Design review of an antibody Fv against Pseudoalteromonas luteoviolacea pectate lyase

Target sequence: MKTLFSIVALFAAFSSQASGTWIQNTKVTDVRWYDHNGGHGYITTENNSNPECPNAKTGTHRYFSNTGNNTQSIISLGLSAMLSDKTVNILVEGCHDSLHSKVKGIVINR

Starting Fv: VH: DVQLQESGPGLVKPSQSLSLTCTVTGYSVTGRFFPNWIRQFPGNKLEWMGYISVNGRTYYNPSLKSRISITRDTSKNQFFLQLNSVTTEDTATYYCAIRVLSRVYWGQGTLVTVSA VL: DIVLTQSPTIMSVSPGEKVTLTCSASSSIFSDALYWYQQKPGSSPKVWIYSASYLESGVPARFSGSGSGTSYSLTISSMEAEDAASYFCLQDEEPPYTFGGGTKLELK

Predicted structure:
Amino acid sequence: MKTLFSIVALFAAFSSQASGTWIQNTKVTDVRWYDHNGGHGYITTENNSNPECPNAKTGTHRYFSNTGNNTQSIISLGLSAMLSDKTVNILVEGCHDSLHSKVKGIVINR
Amino acid sequence: DVQLQESGPGLVKPSQSLSLTCTVTGYSVTGRFFPNWIRQFPGNKLEWMGYISVNGRTYYNPSLKSRISITRDTSKNQFFLQLNSVTTEDTATYYCAIRVLSRVYWGQGTLVTVSA
Amino acid sequence: DIVLTQSPTIMSVSPGEKVTLTCSASSSIFSDALYWYQQKPGSSPKVWIYSASYLESGVPARFSGSGSGTSYSLTISSMEAEDAASYFCLQDEEPPYTFGGGTKLELK
């Protein structure tokens, strides 16, 4: 537990430290990308927590969009975790369309 | 450009196993597509049977319980369906399909009849 | 399991009339997971609309899709003879992936 939180704390420090929620120690089950609406995708996990969208019924999908250059890193880390069958911690902050917690970071666990 | 073709026996006896092969051409992405099997019963009802993920994990429709097995050979762009202990209720047209990101490509389908 | 319900099972429509086909989900799904398929006799199902409202390449502009949550529709602004087919909705939000029972659209 403490080892996992040290990586989590680093991401929180860079993101203004009061924002976001970590979804911990879960496997990635799918990575999706859609070209419409300027490009966006989802990291899907076994964990169904949806902490940034408290009114949503479904919670396994985490939204990311083609904002800046972060999409390649999110896709690469999600796919790497799937292919290596390793768990991840996902930092989520904000809610997309009242449905999906938005991805701010992803860390592959050892 | 992407084409899928199902192959296998069109007639299977009850209690035997149904085995199908899907061959993919026009797209060569080793371990980067999600093979699916779908069947369509007489009367047109469609049933998703399952898929195999990029890491080899399988996800099956619970309605098929442990009777189903989906495997793949990514070096040959082929994937396979095995359905054990078939009955006449398994008579259907069987389709293979692949998902590449958000796009789905279907085969032409092959009719498999289960009868004595 | 997410159950998709399509009604009616058969719909007869005159040329030039507006057609609306519906698909209801037993629980809320996100629109990127909702597909419409067209199938003609002797052919495999073809993706017609993806992400609830986006037309697949080659689909005539008289088709449109809309909806969110538990309620989705496919609309044809003016029925043509070539539009006679069976239409299925599909959700791929979570396994098991499920199809609606279909609506057979016939020319009157």

The site on the lyase comprised a strand face bearing D30, R32, Y34, H40, Y42, H61, L99 and H100, loop residues including H36, N37, E46 and D85, and a helical patch of L79, M82 and L83. Residues marked heavy or light belong to the antibody, and all others to the target; numbering is sequential along each chain. All structures and binding effects here were computed, and however reasonable they seem, none was measured. Each step made swaps in the parent, the best design up to that point.

1. Heavy F33→I and light A33→F replaced residues with no steady target contact. The pair was expected to enhance affinity and became the parent. Heavy I33 still made no contact, while light F33 lay against R32, Y34, Y42 and H61, and light F30 shifted from H61 toward L99. The new ring plausibly filled space on this aromatic face, though neither swap was tested alone.

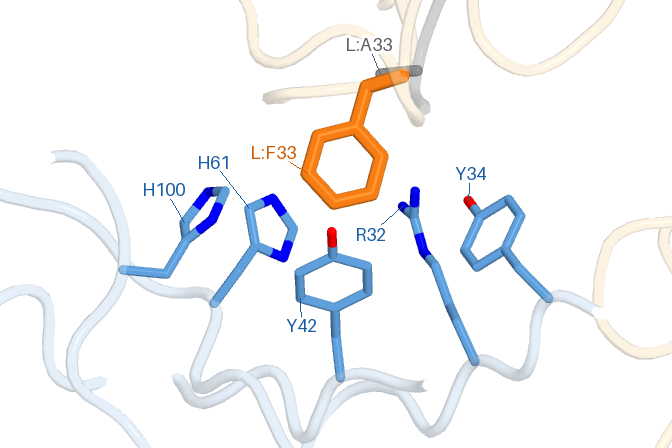
Light A33→F beside target R32, Y34, Y42 and H61, with the old side chain gray, the new one orange and target residues blue. These views use one predicted model apiece and draw its polar contacts as dashes; the text counts only contacts that most of the models share.

2. Light D92→N and light Y97→L altered a salt-bridge partner of R32 and a ring that grazed it. A large loss of affinity was predicted. The pose shifted, light N92 only brushed R32 and H61, and light L97 held no contact. Neutralizing the aspartate was a likely cause, although the tyrosine's share was unresolved.

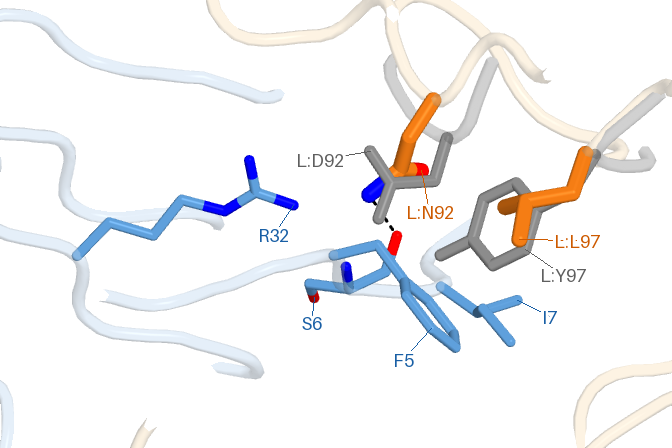
Light D92→N and light Y97→L near target F5, S6, I7 and R32, with the parent overlaid on the new pose.

3. This step combined heavy L101→S, heavy S102→G, light F30→L and light D92→W. In that order, the old residues had grazed W33, hydrogen-bonded to its backbone, rested on Y42, L99 and H100, and paired with R32. The set was expected to reduce affinity sharply, and no reliable pose emerged. Tryptophan could not supply the salt bridge, but any of the swaps may have contributed.

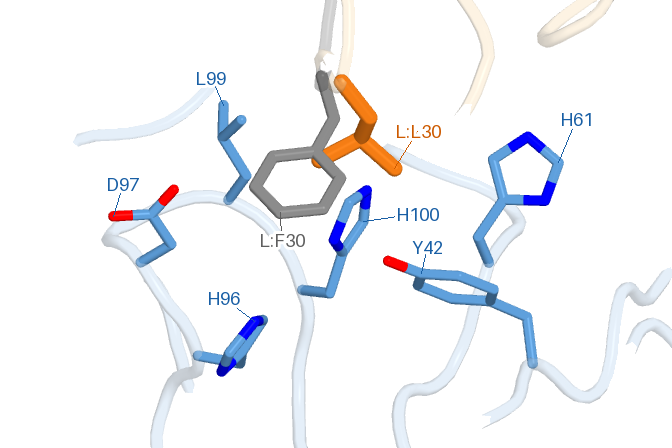
Light F30→L near target Y42, H61, L99 and H100, overlaid on the parent's pose.

4. Heavy R57→L and heavy Y59→D replaced a salt bridge to D85 and a glancing contact with T29 and E46, while light S51→N and light Y54→N changed hydrogen-bond partners of H36. The result was a large predicted loss, with no dependable placement of the Fv. Disturbing polar contacts on both chains at once may have been too much.

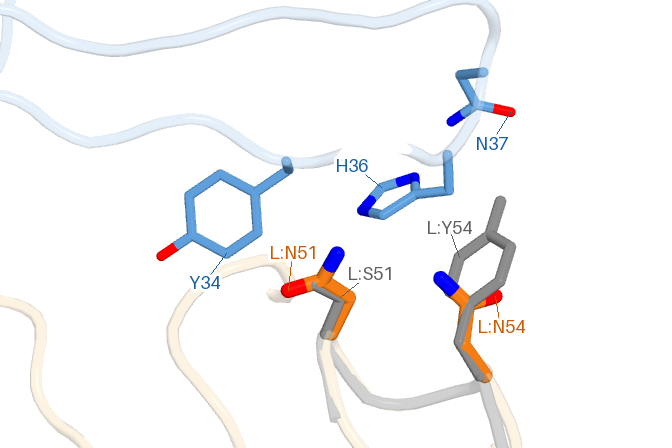
Light S51→N and light Y54→N near target Y34, H36 and N37, overlaid on the parent's pose.

5. Light Y35→F and light Y50→K replaced tyrosines that skimmed Y34 and hydrogen-bonded to D35, respectively. Predicted affinity hardly moved. Light K50 formed a salt bridge with D35, but light D32 lost contacts with Y34 and H36, perhaps offsetting any benefit.

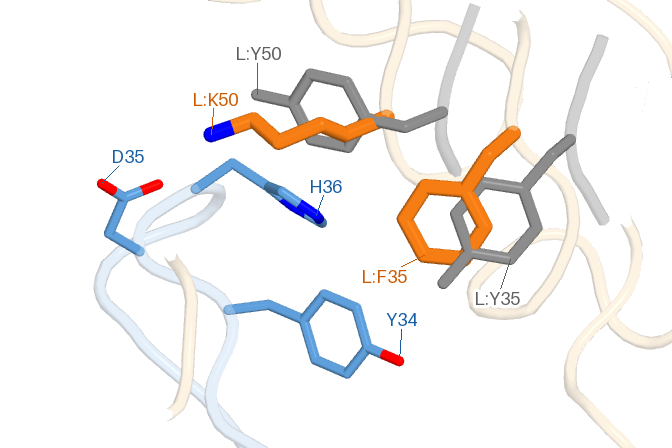
Light Y50→K and light Y35→F beside target Y34, D35 and H36.

6. Light E93→G removed the side chain from a residue whose backbone hydrogen-bonded to H61. Affinity was expected to stay about level. Glycine kept that bond, suggesting that the glutamate side chain had added little.

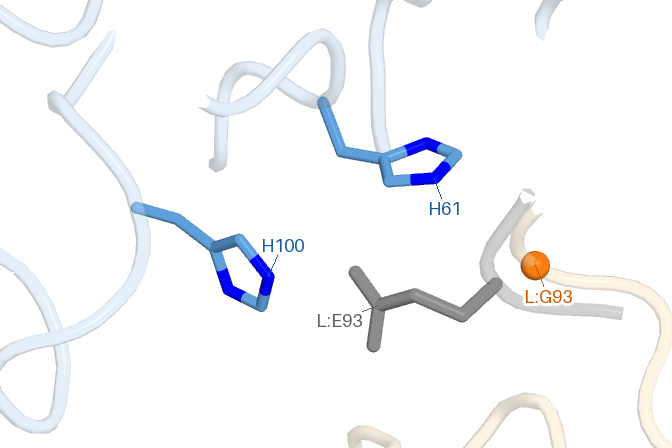
Light E93→G beside target H61 and H100.

7. Heavy V54→I enlarged a residue touching M82 and L83, and light F33→G removed the ring against R32, Y34, Y42 and H61. Together they gave a predicted loss. Heavy I54 retained its contacts whereas light G33 had none, making the missing ring the likelier explanation.

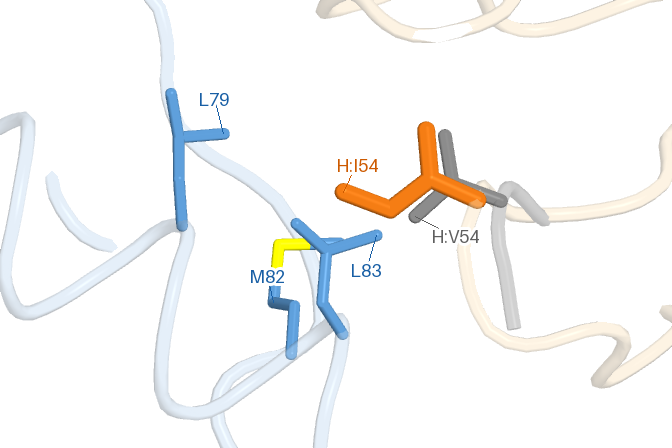
Heavy V54→I beside target L79, M82 and L83.

8. Light F30→V shrank a side chain resting on Y42, L99 and H100. This single swap was expected to enhance affinity and was carried forward. Valine kept L99 and H100 but released Y42. Elsewhere, heavy Y59 gained a hydrogen bond to E46, while heavy V54 loosened from the helix and light F33 from Y34. Less bulk may have let the Fv settle better, though the contacts gave no clear explanation.

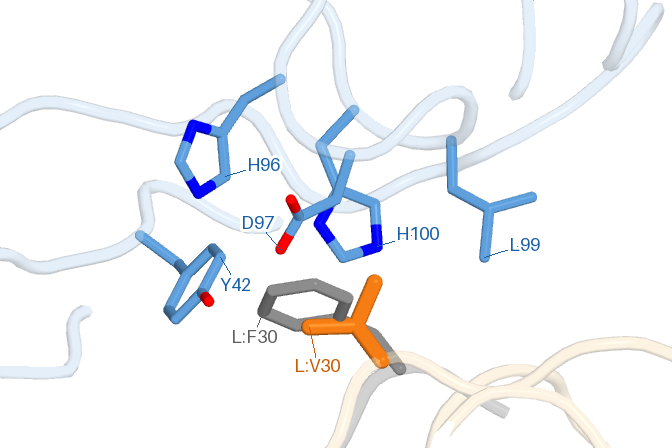
Light F30→V beside target Y42, L99 and H100.

9. Light V30→S put a small polar residue in place of the valine against L99 and H100. No appreciable change in affinity was predicted, and the valine stayed. Serine only skimmed those residues and Y42, so hydrophobic contact here appeared dispensable.

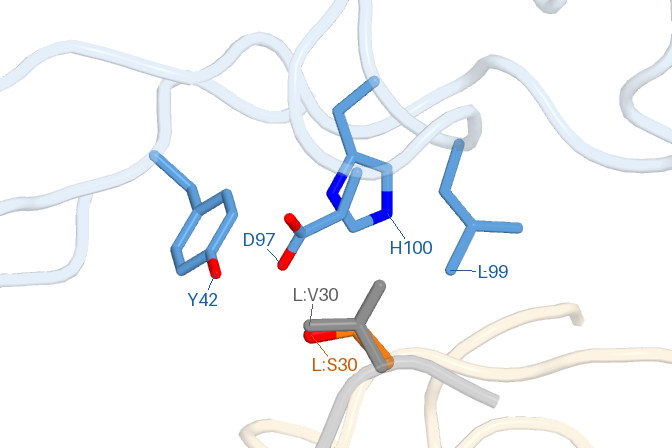
Light V30→S beside target Y42, L99 and H100.

10. Heavy R57→Y and heavy R99→F replaced arginines then paired with E46 and D30. They came with light V30→F, beside L99 and H100, and light Y50→P, at a position by then without steady contact. The combination was expected to reduce affinity. Heavy Y57 still touched E46 and light F30 reached Y42, H96, D97 and H100, but heavy F99 and light P50 engaged nothing. The lost salt bridges and the restored bulk at light 30 were both plausible causes.

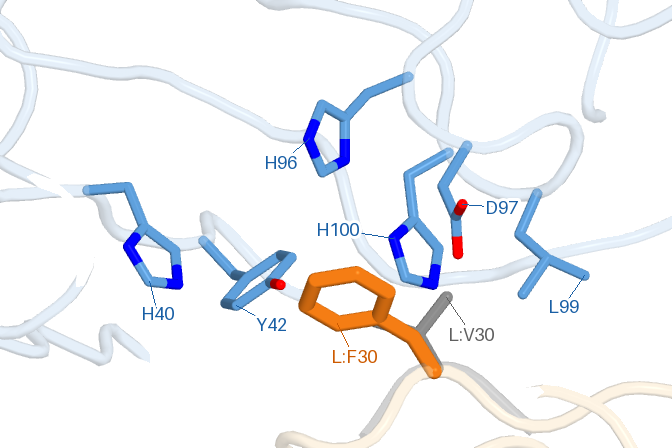
Light V30→F beside target Y42, H96, D97 and H100.

11. Heavy S53→A removed a hydroxyl that had no steady target partner. The predicted effect on affinity was negligible. Alanine made no contact either, and although heavy F34 and heavy N55 lost contacts with M82, the change seemed tolerated.

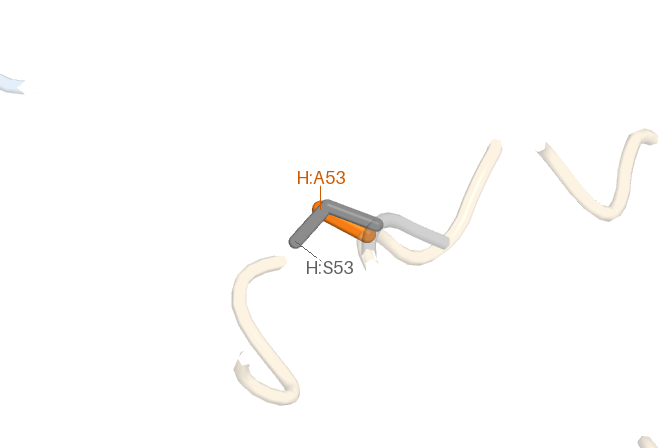
Heavy S53→A, with no target residue near enough to be drawn.

12. Light S51→Y enlarged a residue that lightly touched Y34 and H36. A large predicted loss followed. Tyrosine lay against Y34 and H40 and hydrogen-bonded to H40 and Y42, but the pose moved, separating light D32 from Y34 and heavy Y59 from E46. The ring probably intruded on space used by light D32, so its new contacts came at the expense of the overall fit.

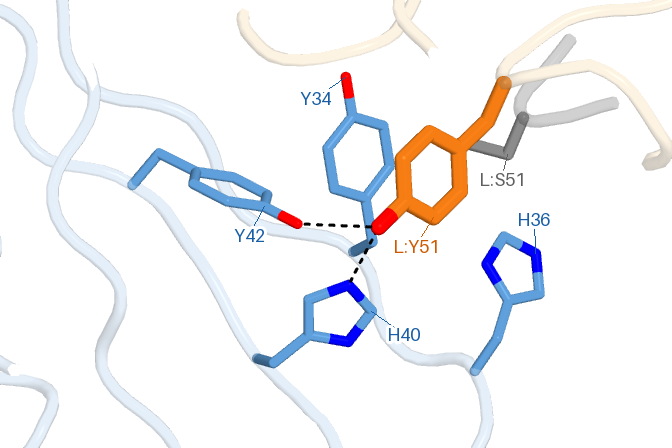
Light S51→Y beside target Y34, H36, H40 and Y42.

13. Heavy V54→M, light D32→W, light S51→W and light D92→W were made together. The valine and serine had only faint contacts, whereas light D32 hydrogen-bonded to H36, H40 and Y42 and light D92 paired with R32. These swaps were expected to reduce affinity greatly, and no credible complex was obtained. The tryptophans likely both crowded the interface and erased its polar pairings.

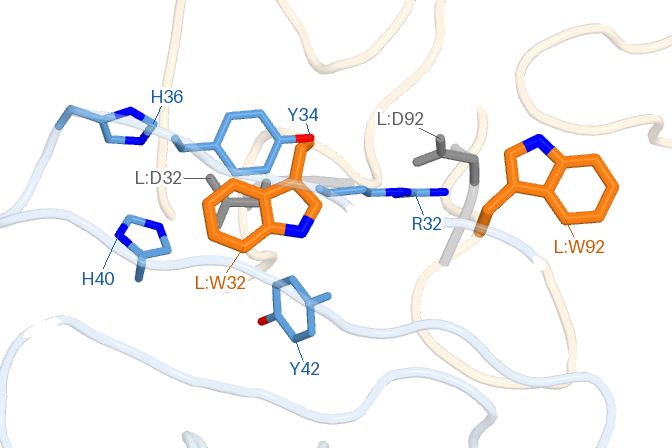
Light D32→W and light D92→W near target R32, Y34, H36, H40 and Y42, overlaid on the parent's pose.

14. Light D32→H changed only the aspartate that sat against Y34 and bonded to H36, H40 and Y42. The predicted loss was large. Histidine kept hydrogen bonds to H40 and Y42 but gave up H36 and Y34, and light Y35 lost its bond to R32. A compact carboxylate apparently suited this cluster of hydrogen-bond donors better than a larger, mostly neutral ring.

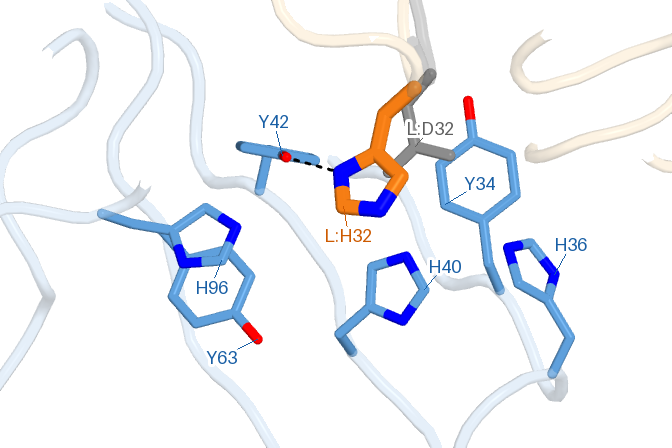
Light D32→H beside target Y34, H36, H40 and Y42.

15. Heavy R57→Y, light Y35→H, light S51→R and light D92→L affected, respectively, a salt bridge to E46, a hydrogen bond to R32, a faint contact with Y34 and H36, and a salt bridge to R32. Predicted affinity fell steeply, and the pose was left uncertain. Lost charge pairs and added bulk at light 51 echoed earlier steps, but their effects could not be separated.

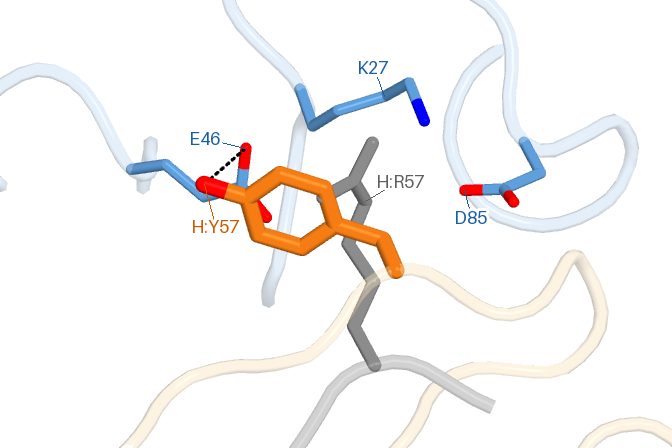
Heavy R57→Y near target K27, E46 and D85, overlaid on the parent's pose.

16. Heavy R32→F changed a residue lying on L79 and L83, and heavy V100→D one without steady contact. Alongside came light V30→S, next to L99 and H100, and light E93→Y, at a residue bonded to H61 and H100. The set brought a predicted gain and was kept. Heavy F32 covered the same leucines, heavy V54 returned to M82 and L83, and heavy D100 made no contact. Light S30 hydrogen-bonded to Y42, while light Y93 preserved the earlier bonds and lay against both histidines. Since the serine alone had been neutral, the new rings were plausible contributors, though neither was isolated.

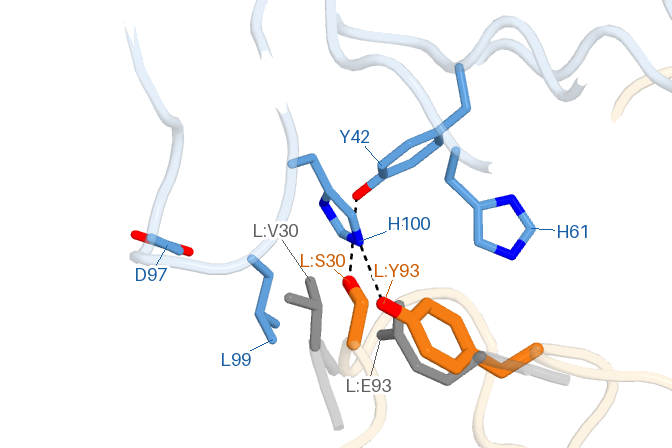
Light E93→Y and light V30→S beside target Y42, H61, L99 and H100.

The design from step 16 was the best overall, with a confidently modelled interface and a large predicted gain over the start. It carried heavy R32→F, F33→I and V100→D, and light F30→S, A33→F and E93→Y.

Final Fv: VH: DVQLQESGPGLVKPSQSLSLTCTVTGYSVTGFIFPNWIRQFPGNKLEWMGYISVNGRTYYNPSLKSRISITRDTSKNQFFLQLNSVTTEDTATYYCAIRDLSRVYWGQGTLVTVSA VL: DIVLTQSPTIMSVSPGEKVTLTCSASSSISSDFLYWYQQKPGSSPKVWIYSASYLESGVPARFSGSGSGTSYSLTISSMEAEDAASYFCLQDYEPPYTFGGGTKLELK

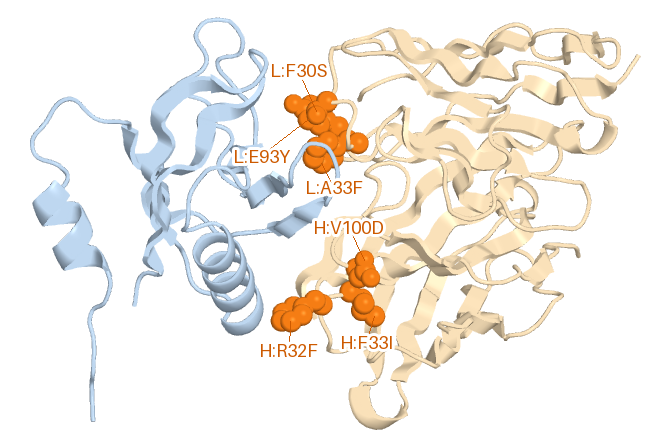
The final complex, with the target pale blue, the Fv pale orange and side chains that differ from the start as orange spheres.

The predictions favored a compact acidic residue at light 32, facing H36, H40 and Y42, and a small residue at light 51 beside H36; single swaps to rings at either position were very costly. Light 30 did best with valine or serine. With less certainty, because these swaps came in groups, they favored aspartate at light 92 against R32, arginine at heavy 99 against D30, and arginine at heavy 57 near E46 and D85.

Around those polar contacts, the best design placed aromatic rings at light 33 over R32, Y42 and H61 and at light 93 against H61 and H100, with hydrophobic heavy F32, F34 and V54 covering the L79, M82 and L83 patch. The predictions argued against crowding the cluster around H36 and H40, giving up the salt bridges, or assuming that extra contacts meant a better fit.